Side-chain substitutions in a nanobody designed against a SirA family protein

The target is a small SirA family protein from Pasteurellaceae, or possibly one domain of it.

Target sequence: MPVLDLRRYHCPIPLLMTKDALEKLAKGHYLEIQFGNTSAVKDFEVLCKEMGYRIISCKKLTALNGQIEYEMKISN

Starting nanobody: DVQLVESGGGLVQPGGSLRLSCAASESIVRRNNMAWYRQGPGEQRELVAVITRGDETDYADSVKGRFTISRDNAKNMVYLLMSNLRPEDTAVYYCNRLVGGPWGQGTQVTVSS

The predicted pose of the binder on its target:
């Protein structure tokens, strides 16, 4: 399962990267994205709905520096 | 398959300018969001600039106002104009699709007095 680390990017880059990765995602395969507090979960939810992809899970994590991060798994 | 060849790097003094070029496989530039990345010694490869399919651009904070990304779809070329270069800009520069791979050889930029 490919993993796309978006934690070091600001709008609009995380969404652009996710869209590009999803366009290459084969049916029956998964993409994991990792993003930080500079991105909104809602924006990825809207993107997935618009593109027709399904969100399998979204885990809220605490990074070593105490900041909130997310791990989202997306299915084609 | 995607093929990318970066060129135009070199040794330049602080405050200097360079123009990097990226020759890409047919239609890759037109059909994709394109980007320049760089990797300094002992560092992770980092995004420097992006140009979308719609010609919108964005830049890493560290290079805003100094670097300009552009492309020529007819020639399958992407460019990075670097101005007011600093020692911390020293890196191997790579061109690719925004979510990319495989990577080319890159082109070395060294900023030193």
């Amino acid at each position: 399962m490919p993993v796309l680390d978006l934690r070091r990017y600001h709008c609009p880059i995380p969404l652009l990267m996710t869209k590009d990765a999803l366009e290459k995602l084969a049916k029956g395969h998964y993409l994991e994205i990792q993003f930080g507090n500079t991105s909104a979960v809602k924006d990825f939810e809207v993107l997935c709905k618009e593109m027709g992809y399904r969100i399998i899970s979204c885990k809220k994590l605490t990074a070593l520096n105490g900041q909130i991060e997310y791990e989202m798994k997306i299915s084609n | 398959d995607v093929q990318l060849v970066e060129s135009g790097g070199g040794l330049v003094q602080p405050g200097g300018s360079l123009r990097l070029s990226c020759a890409a496989s047919e239609s890759i530039v037109r059909r994709n969001n394109m980007a320049w990345y760089r990797q300094g010694p002992g560092e992770q490869r980092e995004l420097v600039a992006v140009i979308t399919r719609g010609d919108e651009t964005d830049y890493a904070d560290s290079v805003k106002g100094r670097f300009t990304i552009s492309r020529d779809n007819a020639k399958n070329m992407v460019y990075l104009l670097m101005s007011n270069l600093r020692p911390e800009d020293t890196a191997v520069y790579y061109c690719n699709r925004l979510v990319g791979g495989p990577w080319g050889q890159g082109t070395q930029v060294t900023v030193s007095s």

The site is a helical stretch of the target from Ile13 to Lys24, mixing hydrophobic and charged side chains, together with nearby loop and strand residues. Numbering runs sequentially along each chain and follows no antibody scheme. Every structure and binding effect described here is computed, and none is measured. Each trial alters the template, meaning the best design so far, and is compared with it. Substitutions are always in the nanobody.

Trial 1 changes Asp58 to Tyr in CDR2, where the aspartate only grazes the target's Cys11, Pro12 and Ile13. What is the consequence for binding?

Prediction: enhanced binding. The tyrosine lies against the target's Pro12, Ile13 and Leu16. An aromatic ring probably suits this hydrophobic patch better than a short, charged side chain. Tyr58 joins the template.

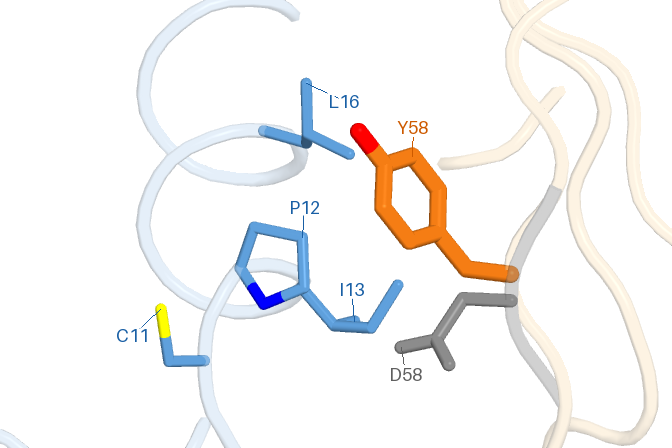
Asp58 to Tyr beside Cys11, Pro12, Ile13 and Leu16, with the old side chain gray, the new one orange and the target's residues blue. Each close-up shows one of several predicted models, with close polar atoms joined by dashes; the description keeps to bonds found in a majority of the models.

Trial 2 changes Thr52 to Ser in CDR2. The threonine makes only glancing contact with the target's Leu16. Is this bad news for binding?

Prediction: yes, binding suffers badly, and no reliable bound arrangement emerges. So faint a contact does not explain the loss, though threonine's branched side chain may help shape the loop. Thr52 stays.

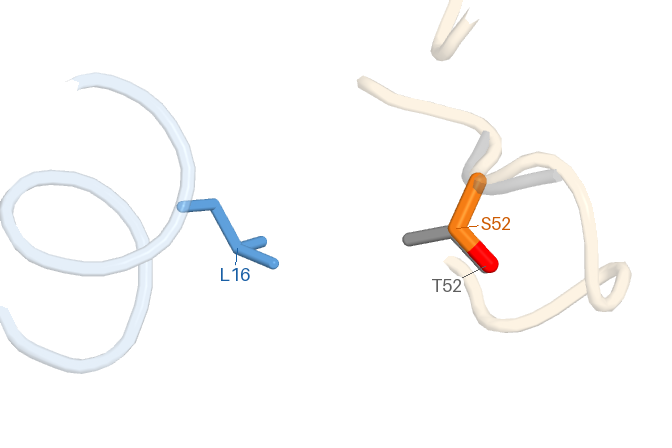
Thr52 to Ser near the target's Leu16, with the variant laid onto the template's pose.

Trial 3 changes Tyr58 to Ser, replacing the ring that covers the target's Pro12, Ile13 and Leu16. Does this favour or disfavour binding?

Prediction: it disfavours binding. Serine reaches only Pro12. Since both serine and aspartate trail tyrosine, the position seems to need hydrophobic surface as well as neutrality. Tyr58 stays.

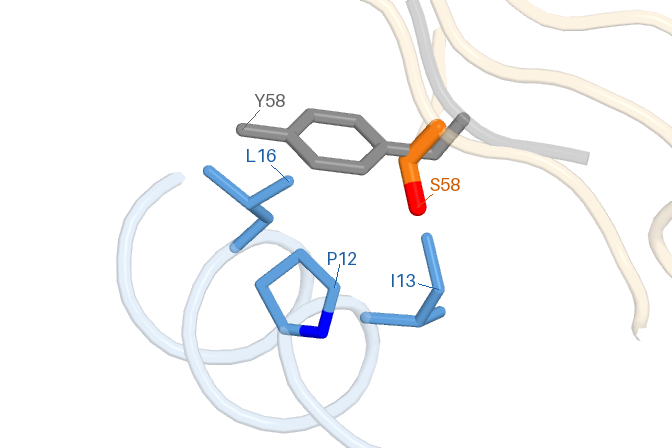
Tyr58 to Ser beside the target's Pro12, Ile13 and Leu16.

Trial 4 changes Arg53 to His and Tyr58 to Trp, both in CDR2. The arginine forms a salt bridge with the target's Glu23, and the tyrosine rests on Pro12, Ile13 and Leu16. In which direction, if any, does binding move?

Prediction: steeply downward, and the nanobody cannot be placed with confidence. Histidine is shorter than arginine and mostly neutral, while tryptophan may be too bulky for the patch. Either could be responsible, and neither is kept.

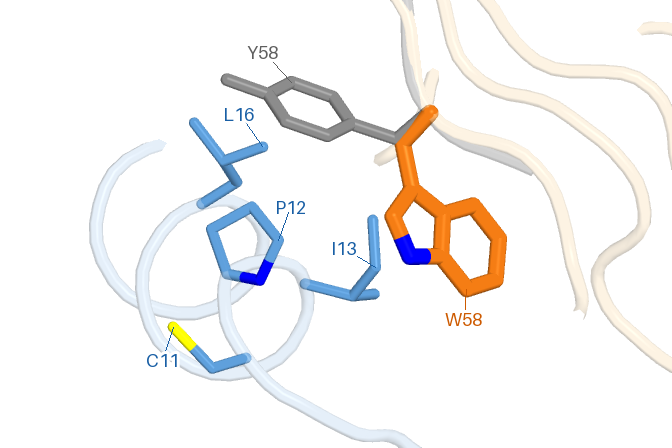
Tyr58 to Trp near the target's Cys11, Pro12, Ile13 and Leu16, with the variant laid onto the template's pose.

Trial 5 changes Arg97 to Glu in CDR3. The arginine sits close to the target's Lys24, which is also positive. How does the variant fare?

Prediction: binding is enhanced. Glu97 forms a salt bridge with Lys24, so the likely reason is that attraction replaces repulsion. The nanobody's Leu98 also gains contact with the target's Asp20, and backbone hydrogen bonds link its Leu47 to Tyr9 and its Val99 to Asp20, although its Asn33 and Val50 lose some packing. Glu97 joins the template.

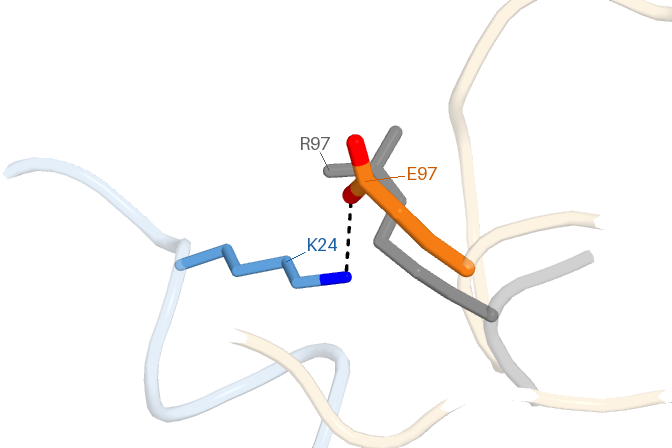
Arg97 to Glu beside the target's Lys24.

Trial 6 changes Leu98 to Ile in CDR3, where leucine nestles against the target's Leu16, Met17 and Asp20. Does binding pay a price?

Prediction: yes, binding weakens. Isoleucine keeps Met17 and Asp20 but misses Leu16, and the backbone hydrogen bonds gained in trial 5 disappear. Branching closer to the backbone probably makes it a poorer fit despite its equal size. Leu98 stays.

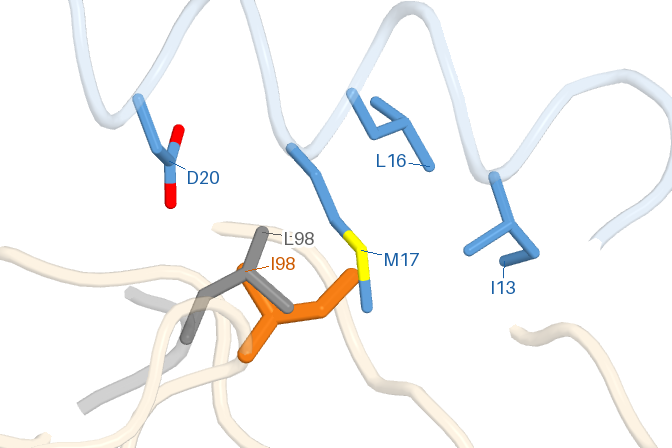
Leu98 to Ile among the target's Ile13, Leu16, Met17 and Asp20.

Trial 7 changes Glu97 to Gly and Val99 to Ala in CDR3. The glutamate pairs with the target's Lys24. The valine touches Leu4, Met17, Asp20 and Ala21, and makes backbone hydrogen bonds with Asp20 and Lys24. Is binding favoured or disfavoured?

Prediction: it is strongly disfavoured. Gly97 has no lasting contact, Ala99 retains only packing against Asp20, and the nanobody's Glu46 loses a salt bridge with the target's Arg8. Stripping charge pairing and hydrophobic contact from one loop plausibly explains the drop, but the shares cannot be separated. Both substitutions are discarded.

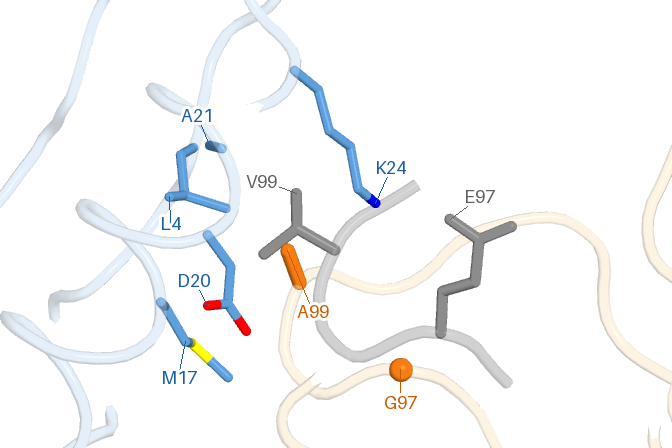
Glu97 to Gly and Val99 to Ala near the target's Leu4, Met17, Asp20, Ala21 and Lys24.

Trial 8 changes Asn32 to Trp in CDR1 and Thr57 to Pro in CDR2. The asparagine just brushes the target's Lys24, and the threonine has no consistent contact. Which way, if either, does binding go?

Prediction: upward. Trp32 spreads over the target's Asp20, Glu23 and Lys24, whose side-chain carbons can support a broad ring despite their charged tips. Pro57 makes no lasting contact but could stiffen its loop, so neither substitution earns sole credit. Elsewhere, the nanobody's Asn33, Val50 and Thr52 settle against Asp20, Ile13 and Leu16 respectively, while its Glu46 bridge to Arg8, Leu47 hydrogen bond to Tyr9 and Leu98 contact with Asp20 are lost. Both substitutions join the template.

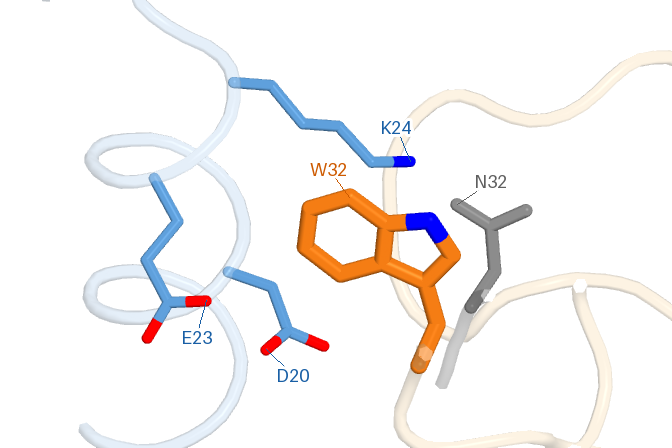
Asn32 to Trp beside the target's Asp20, Glu23 and Lys24.

Trial 9 changes Trp32 back to Asn and Glu56 to Arg. The tryptophan covers the target's Asp20, Glu23 and Lys24, while the CDR2 glutamate has no steady partner. What follows for binding?

Prediction: reduced binding. Asn32 again only skims Lys24, and Arg56 finds no partner either. Since Pro57 is still present, this supports a role for the tryptophan, though the charge reversal at 56 may contribute. The template stands.

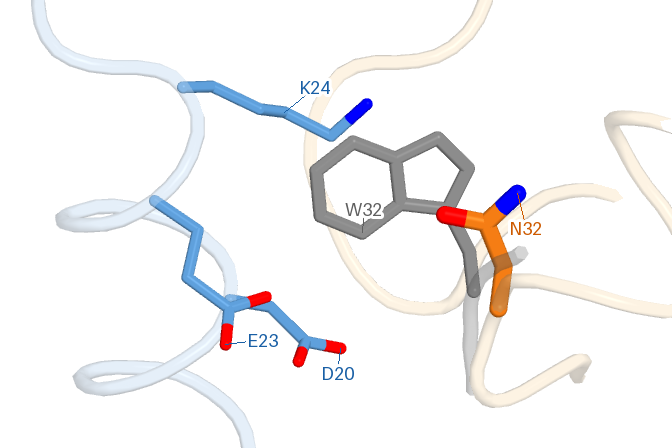
Trp32 to Asn beside the target's Asp20, Glu23 and Lys24.

Trial 10 changes Asn33 to Thr in CDR1 and Tyr58 to Phe. The asparagine lies against the target's Asp20 and hydrogen-bonds to it, and the tyrosine now contacts Pro12 and Leu16. Is the pair bad news for binding?

Prediction: yes, binding falls sharply. Phe58 preserves the ring's contacts, but Thr33 hardly reaches Asp20, and neighbouring Trp32 loses the target's Asp20 and Glu23. CDR3 gains some contacts, apparently without compensating. Suspicion falls on position 33, although this pair alone cannot settle it. Neither substitution is kept.

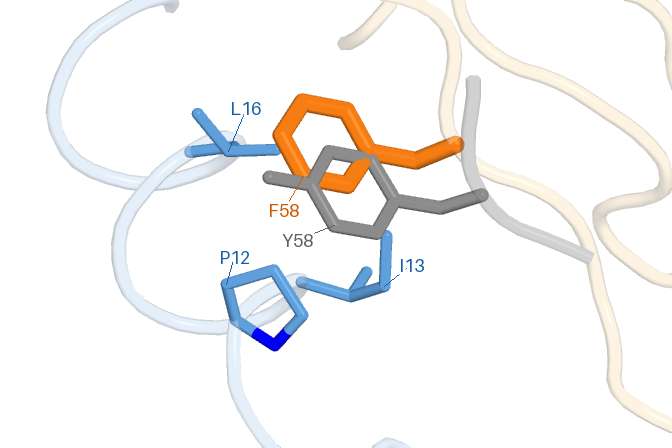
Tyr58 to Phe beside the target's Pro12, Ile13 and Leu16.

Trial 11 changes Gly101 to Asn in CDR3, where the glycine is marginally in touch with the target's Lys24. Does this help or hinder binding?

Prediction: it does neither to any clear degree. Asn101 makes no persistent contact, which suggests that the position lies at the fringe of the interface. Gly101 stays.

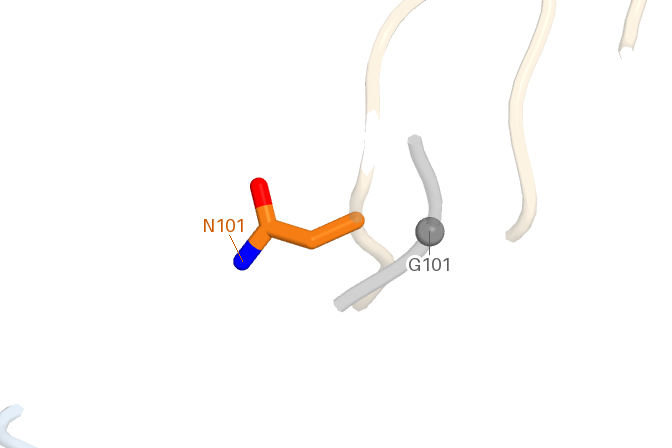
Gly101 to Asn, with no target residue close enough to be drawn.

Trial 12 changes Asn33 to Lys and Gly100 to Glu. The asparagine holds the target's Asp20 through packing and a hydrogen bond, and the CDR3 glycine grazes Lys24. What is the direction of any change in binding?

Prediction: far downward, with no dependable model of the complex. Each new charge might seem to complement its target neighbour, but lysine may be too long for its space, and replacing glycine may strain CDR3. The cause is unresolved, and the template stands.

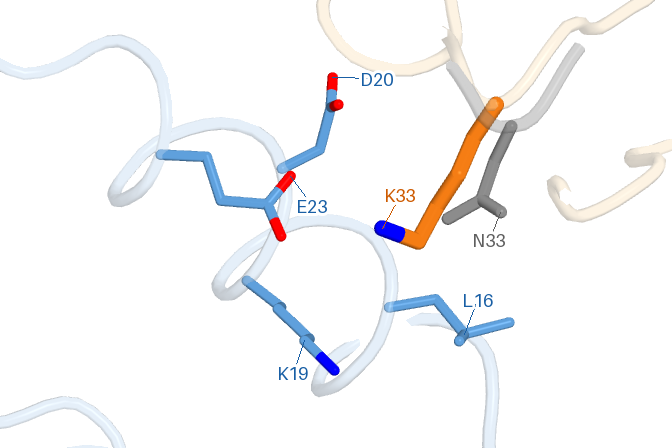
Asn33 to Lys near the target's Leu16, Lys19, Asp20 and Glu23.

Trial 13 changes Leu98 to Ile again, now with Trp32 and Pro57 present. Here the leucine contacts the target's Leu16 and Met17. What is the effect on binding?

Prediction: binding is reduced. Ile98 touches Met17 and Asp20 but misses Leu16, even as the nanobody's Asn33 gains a backbone hydrogen bond to Asp20. The same loss in two templates suggests that reaching Leu16 matters. Leu98 stays.

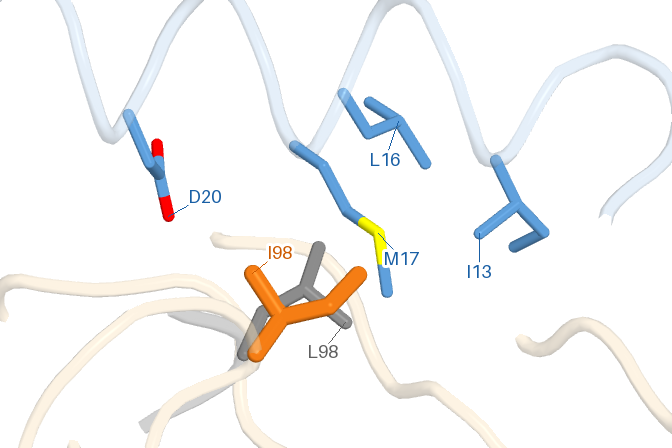
Leu98 to Ile beside the target's Ile13, Leu16, Met17 and Asp20.

Trial 14 changes Leu98 to Ala, shortening the side chain that meets the target's Leu16 and Met17. Does binding suffer?

Prediction: yes, severely, and no trustworthy bound position is found. A lone methyl group probably leaves a gap in the hydrophobic centre of the interface, which isoleucine at least partly fills. Leu98 stays.

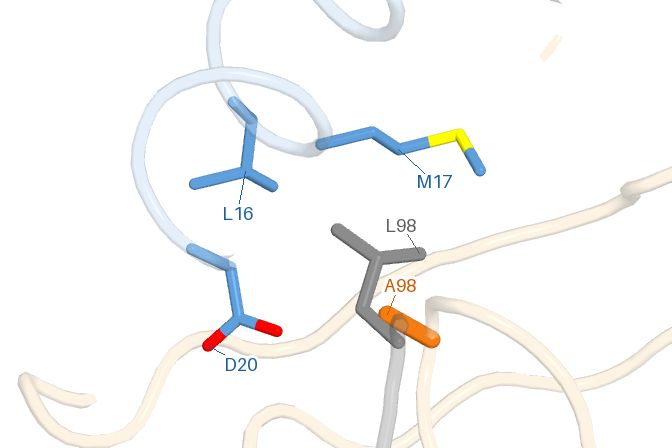
Leu98 to Ala beside the target's Leu16, Met17 and Asp20.

Trial 15 changes Asn33 to Thr alone, replacing the amide that hydrogen-bonds to the target's Asp20. Is this favourable or unfavourable for binding?

Prediction: it is very unfavourable. Thr33 scarcely touches Asp20, and Trp32 loses its packing on the target's Asp20, Glu23 and Lys24, despite added contacts from Leu98 and Val99. Asparagine probably both anchors Asp20 and helps position its neighbour. This substitution suffices for a drop like that in trial 10, leaving the effect of Phe58 unknown. Asn33 stays.

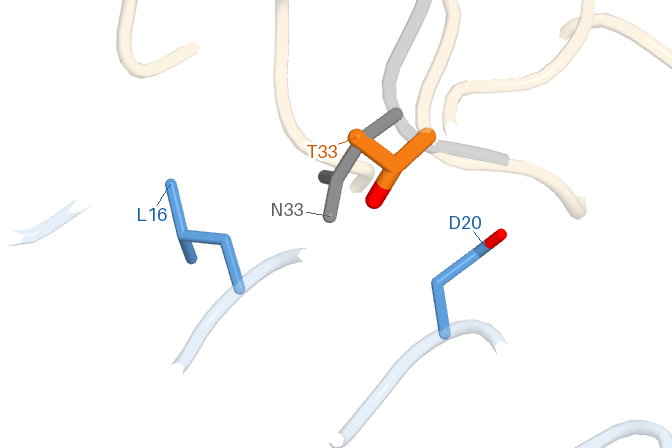
Asn33 to Thr beside the target's Leu16 and Asp20.

Trial 16 changes Asn33 to His and Leu98 to Met. The asparagine hydrogen-bonds to the target's Asp20, and the leucine sits against Leu16 and Met17. Where does binding head?

Prediction: sharply downward, and the modelled placement is unreliable. Histidine may not reproduce the amide's geometry, and flexible methionine may fit less snugly than leucine, but neither is tested alone. Both are discarded.

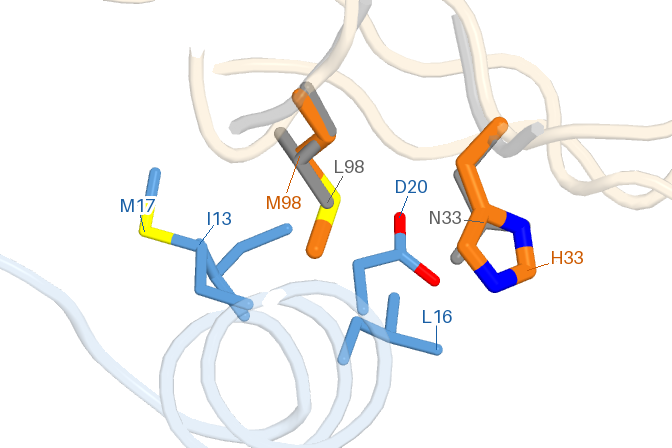
Asn33 to His and Leu98 to Met near the target's Ile13, Leu16, Met17 and Asp20, with the variant laid onto the template's pose.

The best design overall comes from trial 8 and carries Asn32 to Trp, Thr57 to Pro, Asp58 to Tyr and Arg97 to Glu. It is predicted to bind far better than the starting nanobody, with a confidently modelled interface.

Final nanobody: DVQLVESGGGLVQPGGSLRLSCAASESIVRRWNMAWYRQGPGEQRELVAVITRGDEPYYADSVKGRFTISRDNAKNMVYLLMSNLRPEDTAVYYCNELVGGPWGQGTQVTVSS

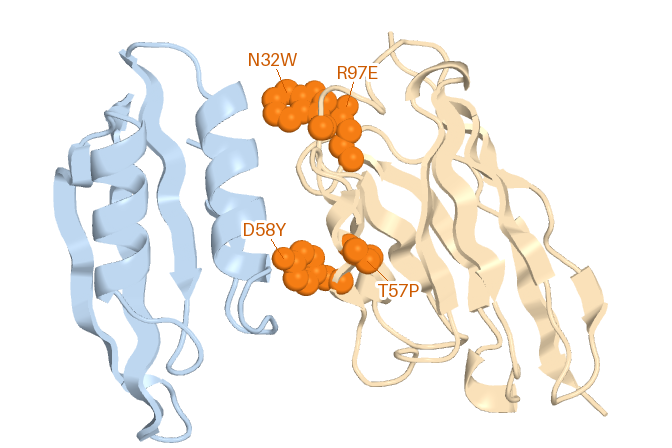
The whole final complex, with the target pale blue, the nanobody pale orange and the side chains that differ from the start as orange spheres.

The predictions favour a binder that covers the target's hydrophobic patch with well-fitted side chains. Tyrosine at 58 lies over Pro12 and Leu16, leucine at 98 reaches Leu16 and Met17, and valine at 99 meets Met17, Asp20 and Ala21. The nanobody's Thr52 adds contact with Leu16, while its Leu47 and Val50 cover Ile13. Its framework residues Gln44 and Arg45 hydrogen-bond to the target's Arg8, though their importance is untested.

Along the charged part of the helix, the predictions favour asparagine at 33 to hydrogen-bond with Asp20 and glutamate at 97 to pair with Lys24. With less direct evidence, they support arginine at 53 to bridge Asp20 and Glu23, and tryptophan at 32, introduced alongside Pro57, to cover Asp20, Glu23 and Lys24. They argue against a positive charge at 97, small polar residues at 58, and isoleucine or alanine at 98. Even modest substitutions such as Thr52 to Ser and Asn33 to Thr carry large predicted costs, so shape appears to matter here as much as chemical class.